Side-chain swaps in a minibinder against phosphoglycolate phosphatase

The target is phosphoglycolate phosphatase from Verrucomicrobiota: MASPRYRHIIWDWNGTLLDDLDLCIEIMNGLLAPRGLAVLDRARHHALFDFPVRDYYRRLGFDTQRDPFERLSVDFIDVYDRRRWECRLHAEAEAMLRAARTAGISQSILSAYRQETLQEIVRHLGLADYFIRMIGLDNIYAHSKVELGRAWLQELGLPRDQVVLVGDTRHDHEVAQALEVDCVLVTWGHHSLEKLQTPGTRVVPNFSALATELGLAVTA

Our starting design is a 63-residue minibinder: LSEKDRFDVDALPDDITLDEALAKFAAFAAEVNKTDTSDETDARFYFVLTVIVEFFLEREARQ

Predicted starting complex, target first:
Amino acid sequence: MASPRYRHIIWDWNGTLLDDLDLCIEIMNGLLAPRGLAVLDRARHHALFDFPVRDYYRRLGFDTQRDPFERLSVDFIDVYDRRRWECRLHAEAEAMLRAARTAGISQSILSAYRQETLQEIVRHLGLADYFIRMIGLDNIYAHSKVELGRAWLQELGLPRDQVVLVGDTRHDHEVAQALEVDCVLVTWGHHSLEKLQTPGTRVVPNFSALATELGLAVTA
Amino acid sequence: LSEKDRFDVDALPDDITLDEALAKFAAFAAEVNKTDTSDETDARFYFVLTVIVEFFLEREARQ
């Protein structure tokens, strides 16, 4: 078997490995419906969701004088923190983690989620042993994903062309570019294919295609 | 990263209300957004909001 192209995979968490899209939609609908605003389904979420998140809330129709973005965000976060334990990995995601481990590819998480919260959910799901490092944000002086990723890559010591970042948003592509690592974007998370598919990006529609991009032997 | 580019939740008074904390954060974010509107900064703002939620949850648990 040929040697794998990559020796390390950096995974984004929310939307990429963790299947939290339906929960996010459900929570947002809990904010939208009492205000008489049109609710989300997956199609409408994909049509409207983009960064900055403040603009997403405006596109949803919230009255920013009555419902400031920060208050809505806190209400969303409060429910998400209580209900995140309901989430599971996307189907086939753990098979991908096992395939990477079997191929001798080390793995880490780089997430904009809070460090302690990330560690708790990864351990709750029984997945901690797949990852040599789990990196979330861990202080209010908030180093960016880029800053934390640079520090991690320096510690890891691999050539940048042997590292790949897998994520579900255009922001993940921007992080990978800043880290000078390869990037593969997946369509089963928060950003629609339309938003992901820009010149110079690699986008895959399912885990079988992801395995091919990573040089892994995983059955669909 | 200068001090005007950070929001210190640990410096918030123990008796601050959620509305007061969010007003302080909104003022901070508006100041940062004068010179930085990148997606990376937007992600950091959302992270700060998660820390604010945890501050109030921890305060509630102490009672």

Let's begin with the site. On one side, a target helix presents E70, R71, S73, V74 and I77, with F51, P52 and V53 nearby. On the other lie the target's R114, a loop running from L137 to S144, and H171. The binder's first helix rests against the target helix, while its second reaches both sides.

Nothing here is measured in a lab: the structures and the outcomes are all computed. Each variant is made from the best design so far, which we'll call the parent.

1. Against the parent, R6K/D19E is predicted to leave binding about the same. Position 6, in the binder's opening loop, lies against target Y141 as either arginine or lysine. Position 19, in the first helix, keeps its salt bridge to target R71 with the longer acid. Both swaps preserve charge and partner, which probably explains the result. We keep the starting design.

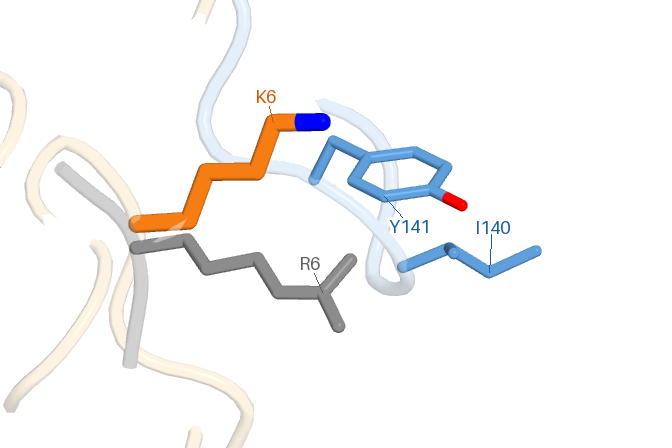
R6K beside target I140 and Y141, with the old side chain in gray, the new one in orange and the target's residues in blue. These views use one predicted model apiece and draw its polar contacts as dashes; the discussion ignores those that don't recur across predictions.

2. Predicted affinity after A43E/Y46W stands far above the parent's. Both positions are in the binder's second helix. A43 only grazes target A112 and H171, whereas E43 rests against A112, forms a salt bridge with K145 and hydrogen-bonds to H171. W46 keeps the tyrosine's contacts with target V53, S73 and I77 and trades F69 for F76, while binder L49 slips off target E70. An acid reaching polar partners and a broader ring on a largely hydrophobic patch could both help, and we can't divide the credit. This variant becomes the parent.

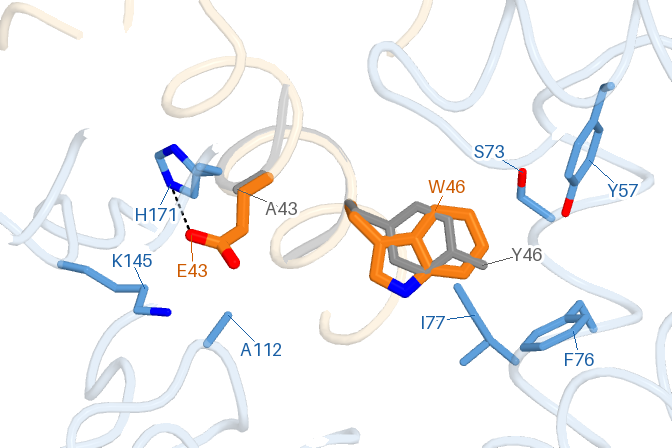
Y46W and A43E among target S73, F76, I77, A112, K145 and H171.

3. With D39P/E54Q, the modelled complex stays about as strong as before. Proline at binder position 39 keeps target H171, loses F51 and removes a negative charge close to E174. Farther along the second helix, Q54 gives up a salt bridge to target R114 but also escapes the like charge of D81. Each swap may be trading an attraction for relief from repulsion. Neither is carried forward.

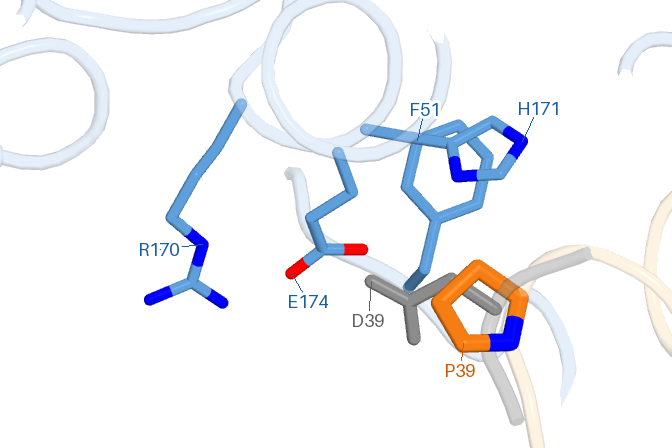
D39P with target F51, R170, H171 and E174.

4. Relative to the parent, R44A/E58F weakens the predicted association. Binder R44 hydrogen-bonds to the backbone of target A142 and lies against S144, while alanine merely brushes A142. Binder position 58 has no lasting contact with the target in either form. The lost reach at 44 is the likelier cause, although the swaps aren't tested separately. The parent stays.

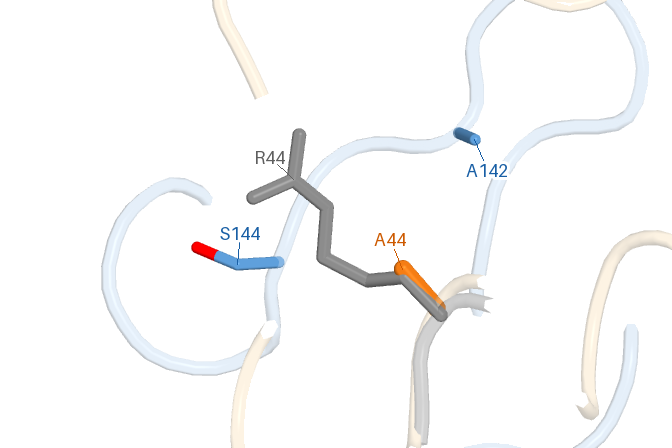
R44A next to target A142 and S144.

5. In this model, V53F/E54G appears to leave the design no better or worse at binding. The binder's F53 keeps the valine's contacts with target V74 and I77 and extends to D78. Glycine at 54 loses both the salt bridge to target R114 and the unfavorable approach to D81. These effects may cancel, or each may simply be small. We take neither swap.

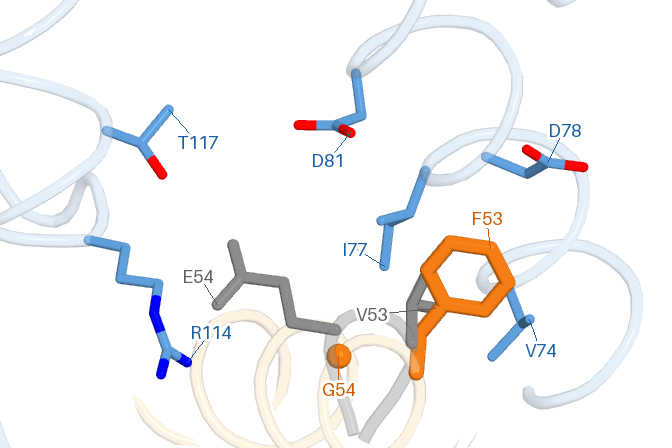
V53F and E54G near target V74, I77, D78, D81 and R114.

6. F7Y is predicted to give much the same binding as the parent. This residue of the binder's opening loop only skims target I140, with or without the hydroxyl. The added group finds no hydrogen-bond partner on the target, so it seems to have little to offer. F7 remains.

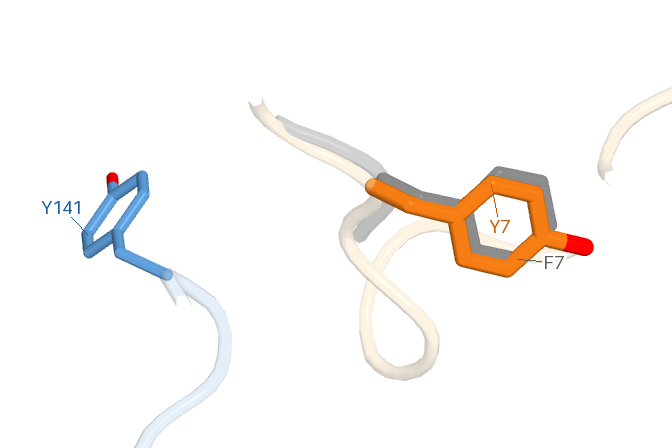
F7Y near target Y141.

7. Computed affinity after R44Y stands above that of the parent. The binder gives up arginine's hydrogen bond to the backbone of target A142 and its contact with S144, and lays a tyrosine against A142 instead. Binder V51 also comes to touch target N139. So the hydrogen bond is dispensable. Taken with the alanine variant, this suggests that position 44 benefits from a side chain large enough to reach the target loop. R44Y joins the parent.

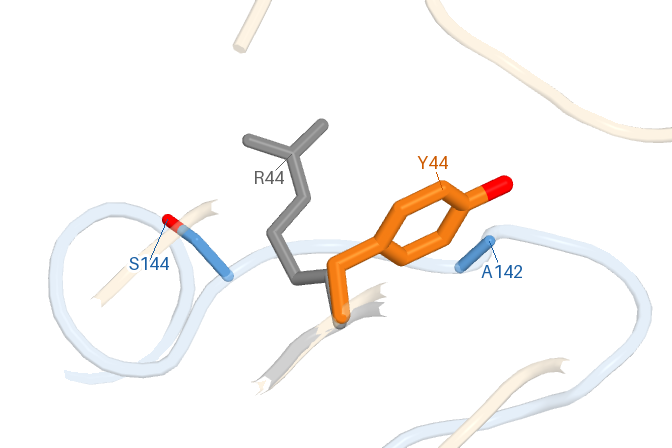
R44Y alongside target A142 and S144.

8. Owing to F47I/L49I, the modelled complex weakens sharply. F47, in the middle of the binder's second helix, nestles among target R114, L137, D138, N139 and A142. Isoleucine there loses D138 and A142. Binder I49 actually sits more firmly on target S73, V74 and I77 than the leucine does, though binder L22 loses target E70. Suspicion falls on position 47, where a branched side chain may fill the ring's space poorly, but this pair alone can't settle it. We drop both swaps.

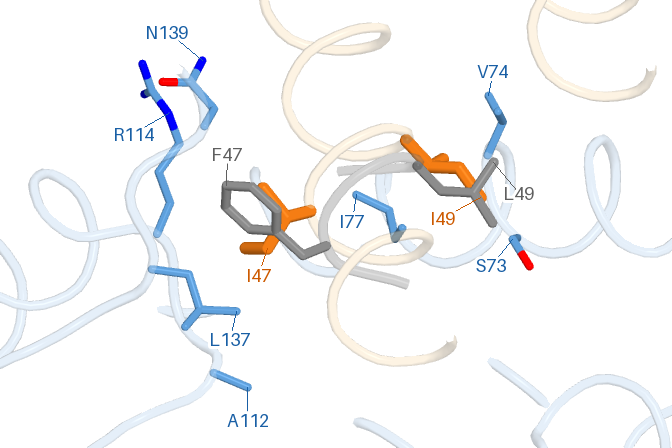
F47I and L49I with target S73, V74, I77, R114, L137 and N139.

9. Relative to the parent, F47N greatly weakens the predicted association. Of the ring's target partners, asparagine keeps only L137. It adds a hydrogen bond to the backbone of target H143, but that apparently can't repay the loss of broad packing. Because this swap comes alone, we can assign the effect to binder position 47. The parent keeps its phenylalanine.

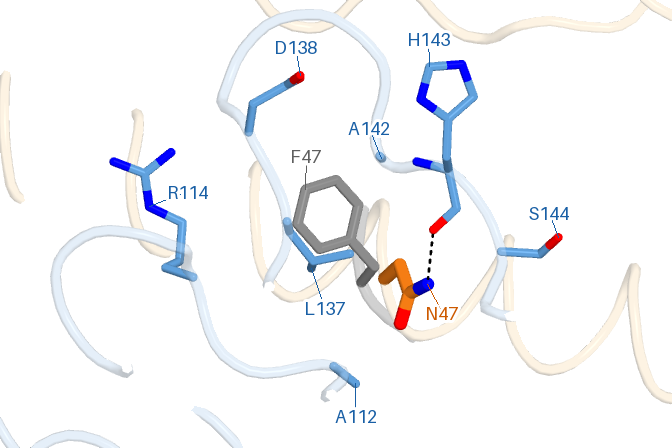
F47N amid target R114, L137, D138, A142 and H143.

10. In this model, W46Q/E58D appears to leave the design worse at binding. Binder W46 spans target V53, S73, F76 and I77, and glutamine holds on to V53 alone. Binder V51 also loses target N139, while position 58 again makes no stable contact. The simplest reading is that a smaller, polar side chain at 46 leaves the hydrophobic patch poorly covered, though a contribution from E58D can't be excluded. The parent is unchanged.

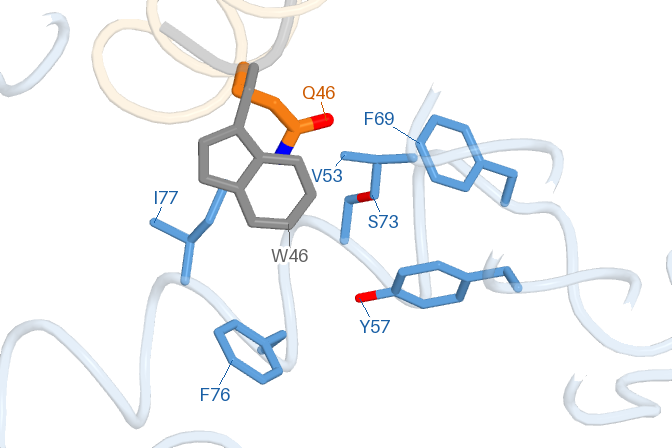
W46Q with target V53, S73, F76 and I77.

11. Expected affinity after E40D/V51E rises above the parent's. Near the start of the binder's second helix, the shorter D40 stays against target S144 but now touches H171 and moves its hydrogen bond there from S144. Binder E51 exchanges the valine's contact with target N139 for a salt bridge to R114. Elsewhere, binder R6 gains a hydrogen bond to the backbone of target N139, binder E43 settles against target F51 and H171, and binder E54 is no longer close to target D81. Better polar pairing plausibly explains the gain, but either swap or both could be responsible. We carry both forward.

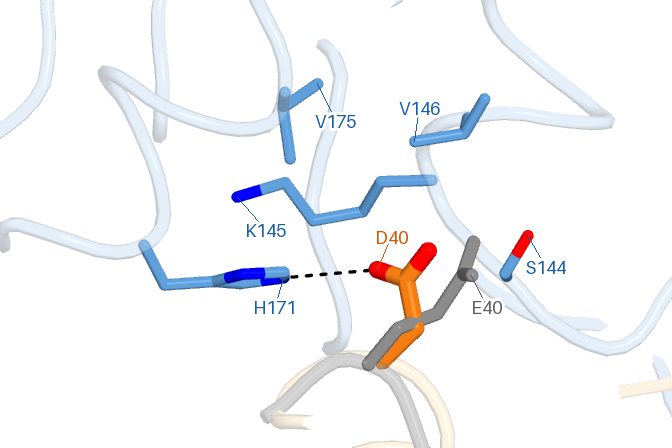
E40D beside target S144, K145, V146 and H171.

12. Owing to D39K, the complex is predicted to weaken. You might expect the opposite, since binder D39 sits near target E174 and lysine removes that repulsion. But K39 forms no salt bridge, and it touches target F51 and H171 just as the aspartate does. Meanwhile, binder D42 and E43 both lose contact with target F51, so the cost may lie in disturbing the neighbors. D39 stays.

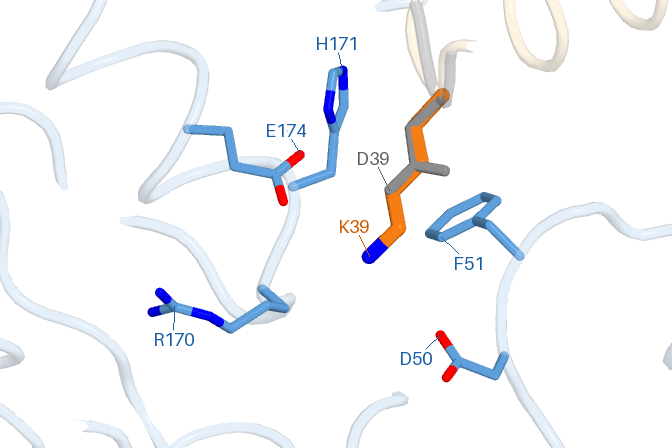
D39K near target D50, F51, H171 and E174.

13. Relative to the parent, D40T/V53N hardly alters the computed association. Binder T40 loses the hydrogen bond to target H171 and makes only glancing contact with it and with S144. Binder N53 keeps target V74 and I77 and adds D78. Binder E43 shifts its packing from target F51 and H171 to K145, where it gains a backbone hydrogen bond. These new contacts may offset the losses. Neither swap is kept.

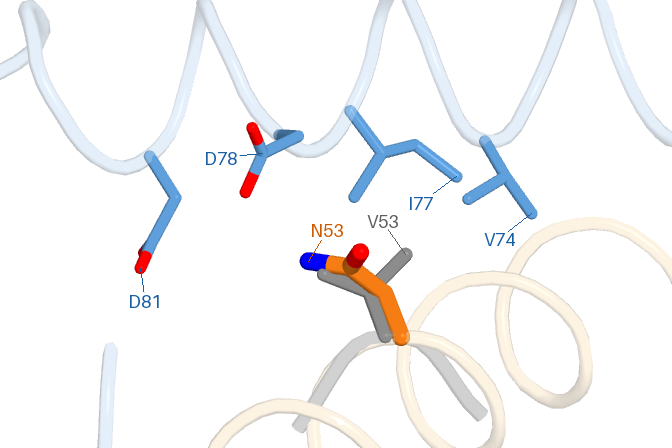
V53N with target V74, I77, D78 and D81.

14. In this model, R6V/F47K appears to leave the design far worse at binding. Binder V6 loses the hydrogen bond to the backbone of target N139. Binder K47 still lies along target R114 and L137 and hydrogen-bonds to the backbone of D138, but lacks the ring's packing against D138 and N139. It also brings a positive charge beside target R114, whose salbridge partner, binder E51, disengages. The other variants at 47 point to the missing ring as the main cause, though R6V may contribute. We keep the parent.

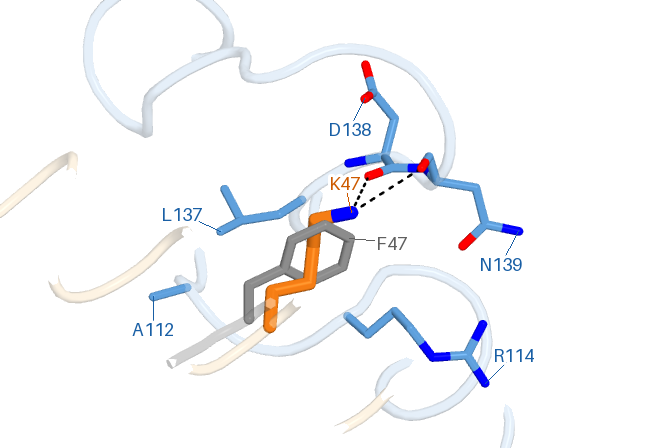
F47K among target R114, L137, D138 and N139.

15. Against the parent, A26S/E54D is predicted to leave binding essentially unchanged. In the binder's first helix, S26 hydrogen-bonds to target E70, which alanine scarcely reaches. In the second, D54 stays against target R114 and adds a salt bridge to it. The contacts don't explain why there is no gain, although polar pairs often do little more than replace interactions with water. Neither swap is adopted.

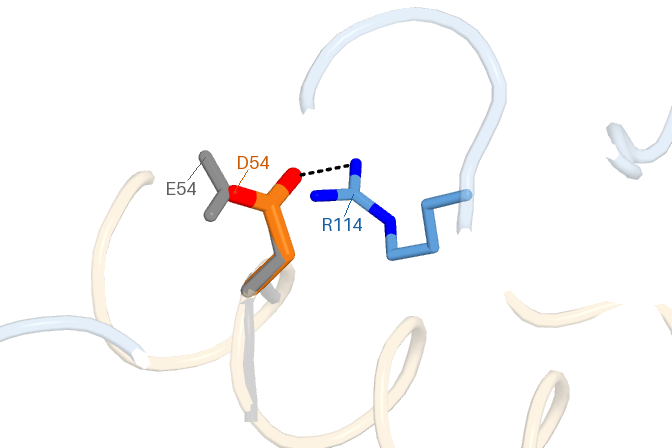
E54D next to target R114.

The best design overall is variant 11, which carries E40D/A43E/R44Y/Y46W/V51E and is predicted to bind far better than the start, with a confidently modelled interface.

Here is its sequence: LSEKDRFDVDALPDDITLDEALAKFAAFAAEVNKTDTSDDTDEYFWFVLTEIVEFFLEREARQ

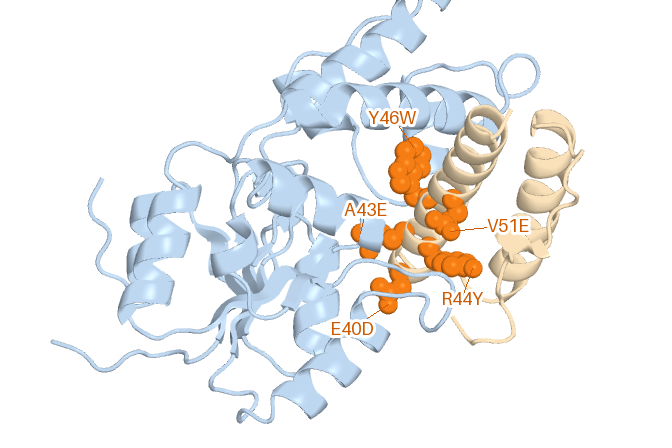
The whole final complex, with the target in pale blue, the binder in pale orange and the side chains that differ from the start as orange spheres.

So what does this target want from a binder? The predictions favor aromatic anchors in the middle of the second helix: phenylalanine at 47, against target R114 and L137 to N139, and tryptophan at 46, across target V53, S73, F76 and I77. They also prefer tyrosine to arginine at binder position 44, although its contact with target A142 doesn't persist in the final model.

Around those anchors, they favor acids with specific partners: binder D40 and E43 at target H171, and binder E51 at target R114. Each arrives with another swap, so its individual worth is less certain. On the first helix, L18, L22 and F25 cover the target helix and D19 pairs with target R71, though none of the variants replaces those hydrophobic residues.

Binder positions 7, 26, 53 and 54 look tolerant in the combinations tried. The predictions argue against lysine at 39, probably against alanine at 44 and glutamine at 46, and most strongly against giving up the ring at 47, even in exchange for a new hydrogen bond.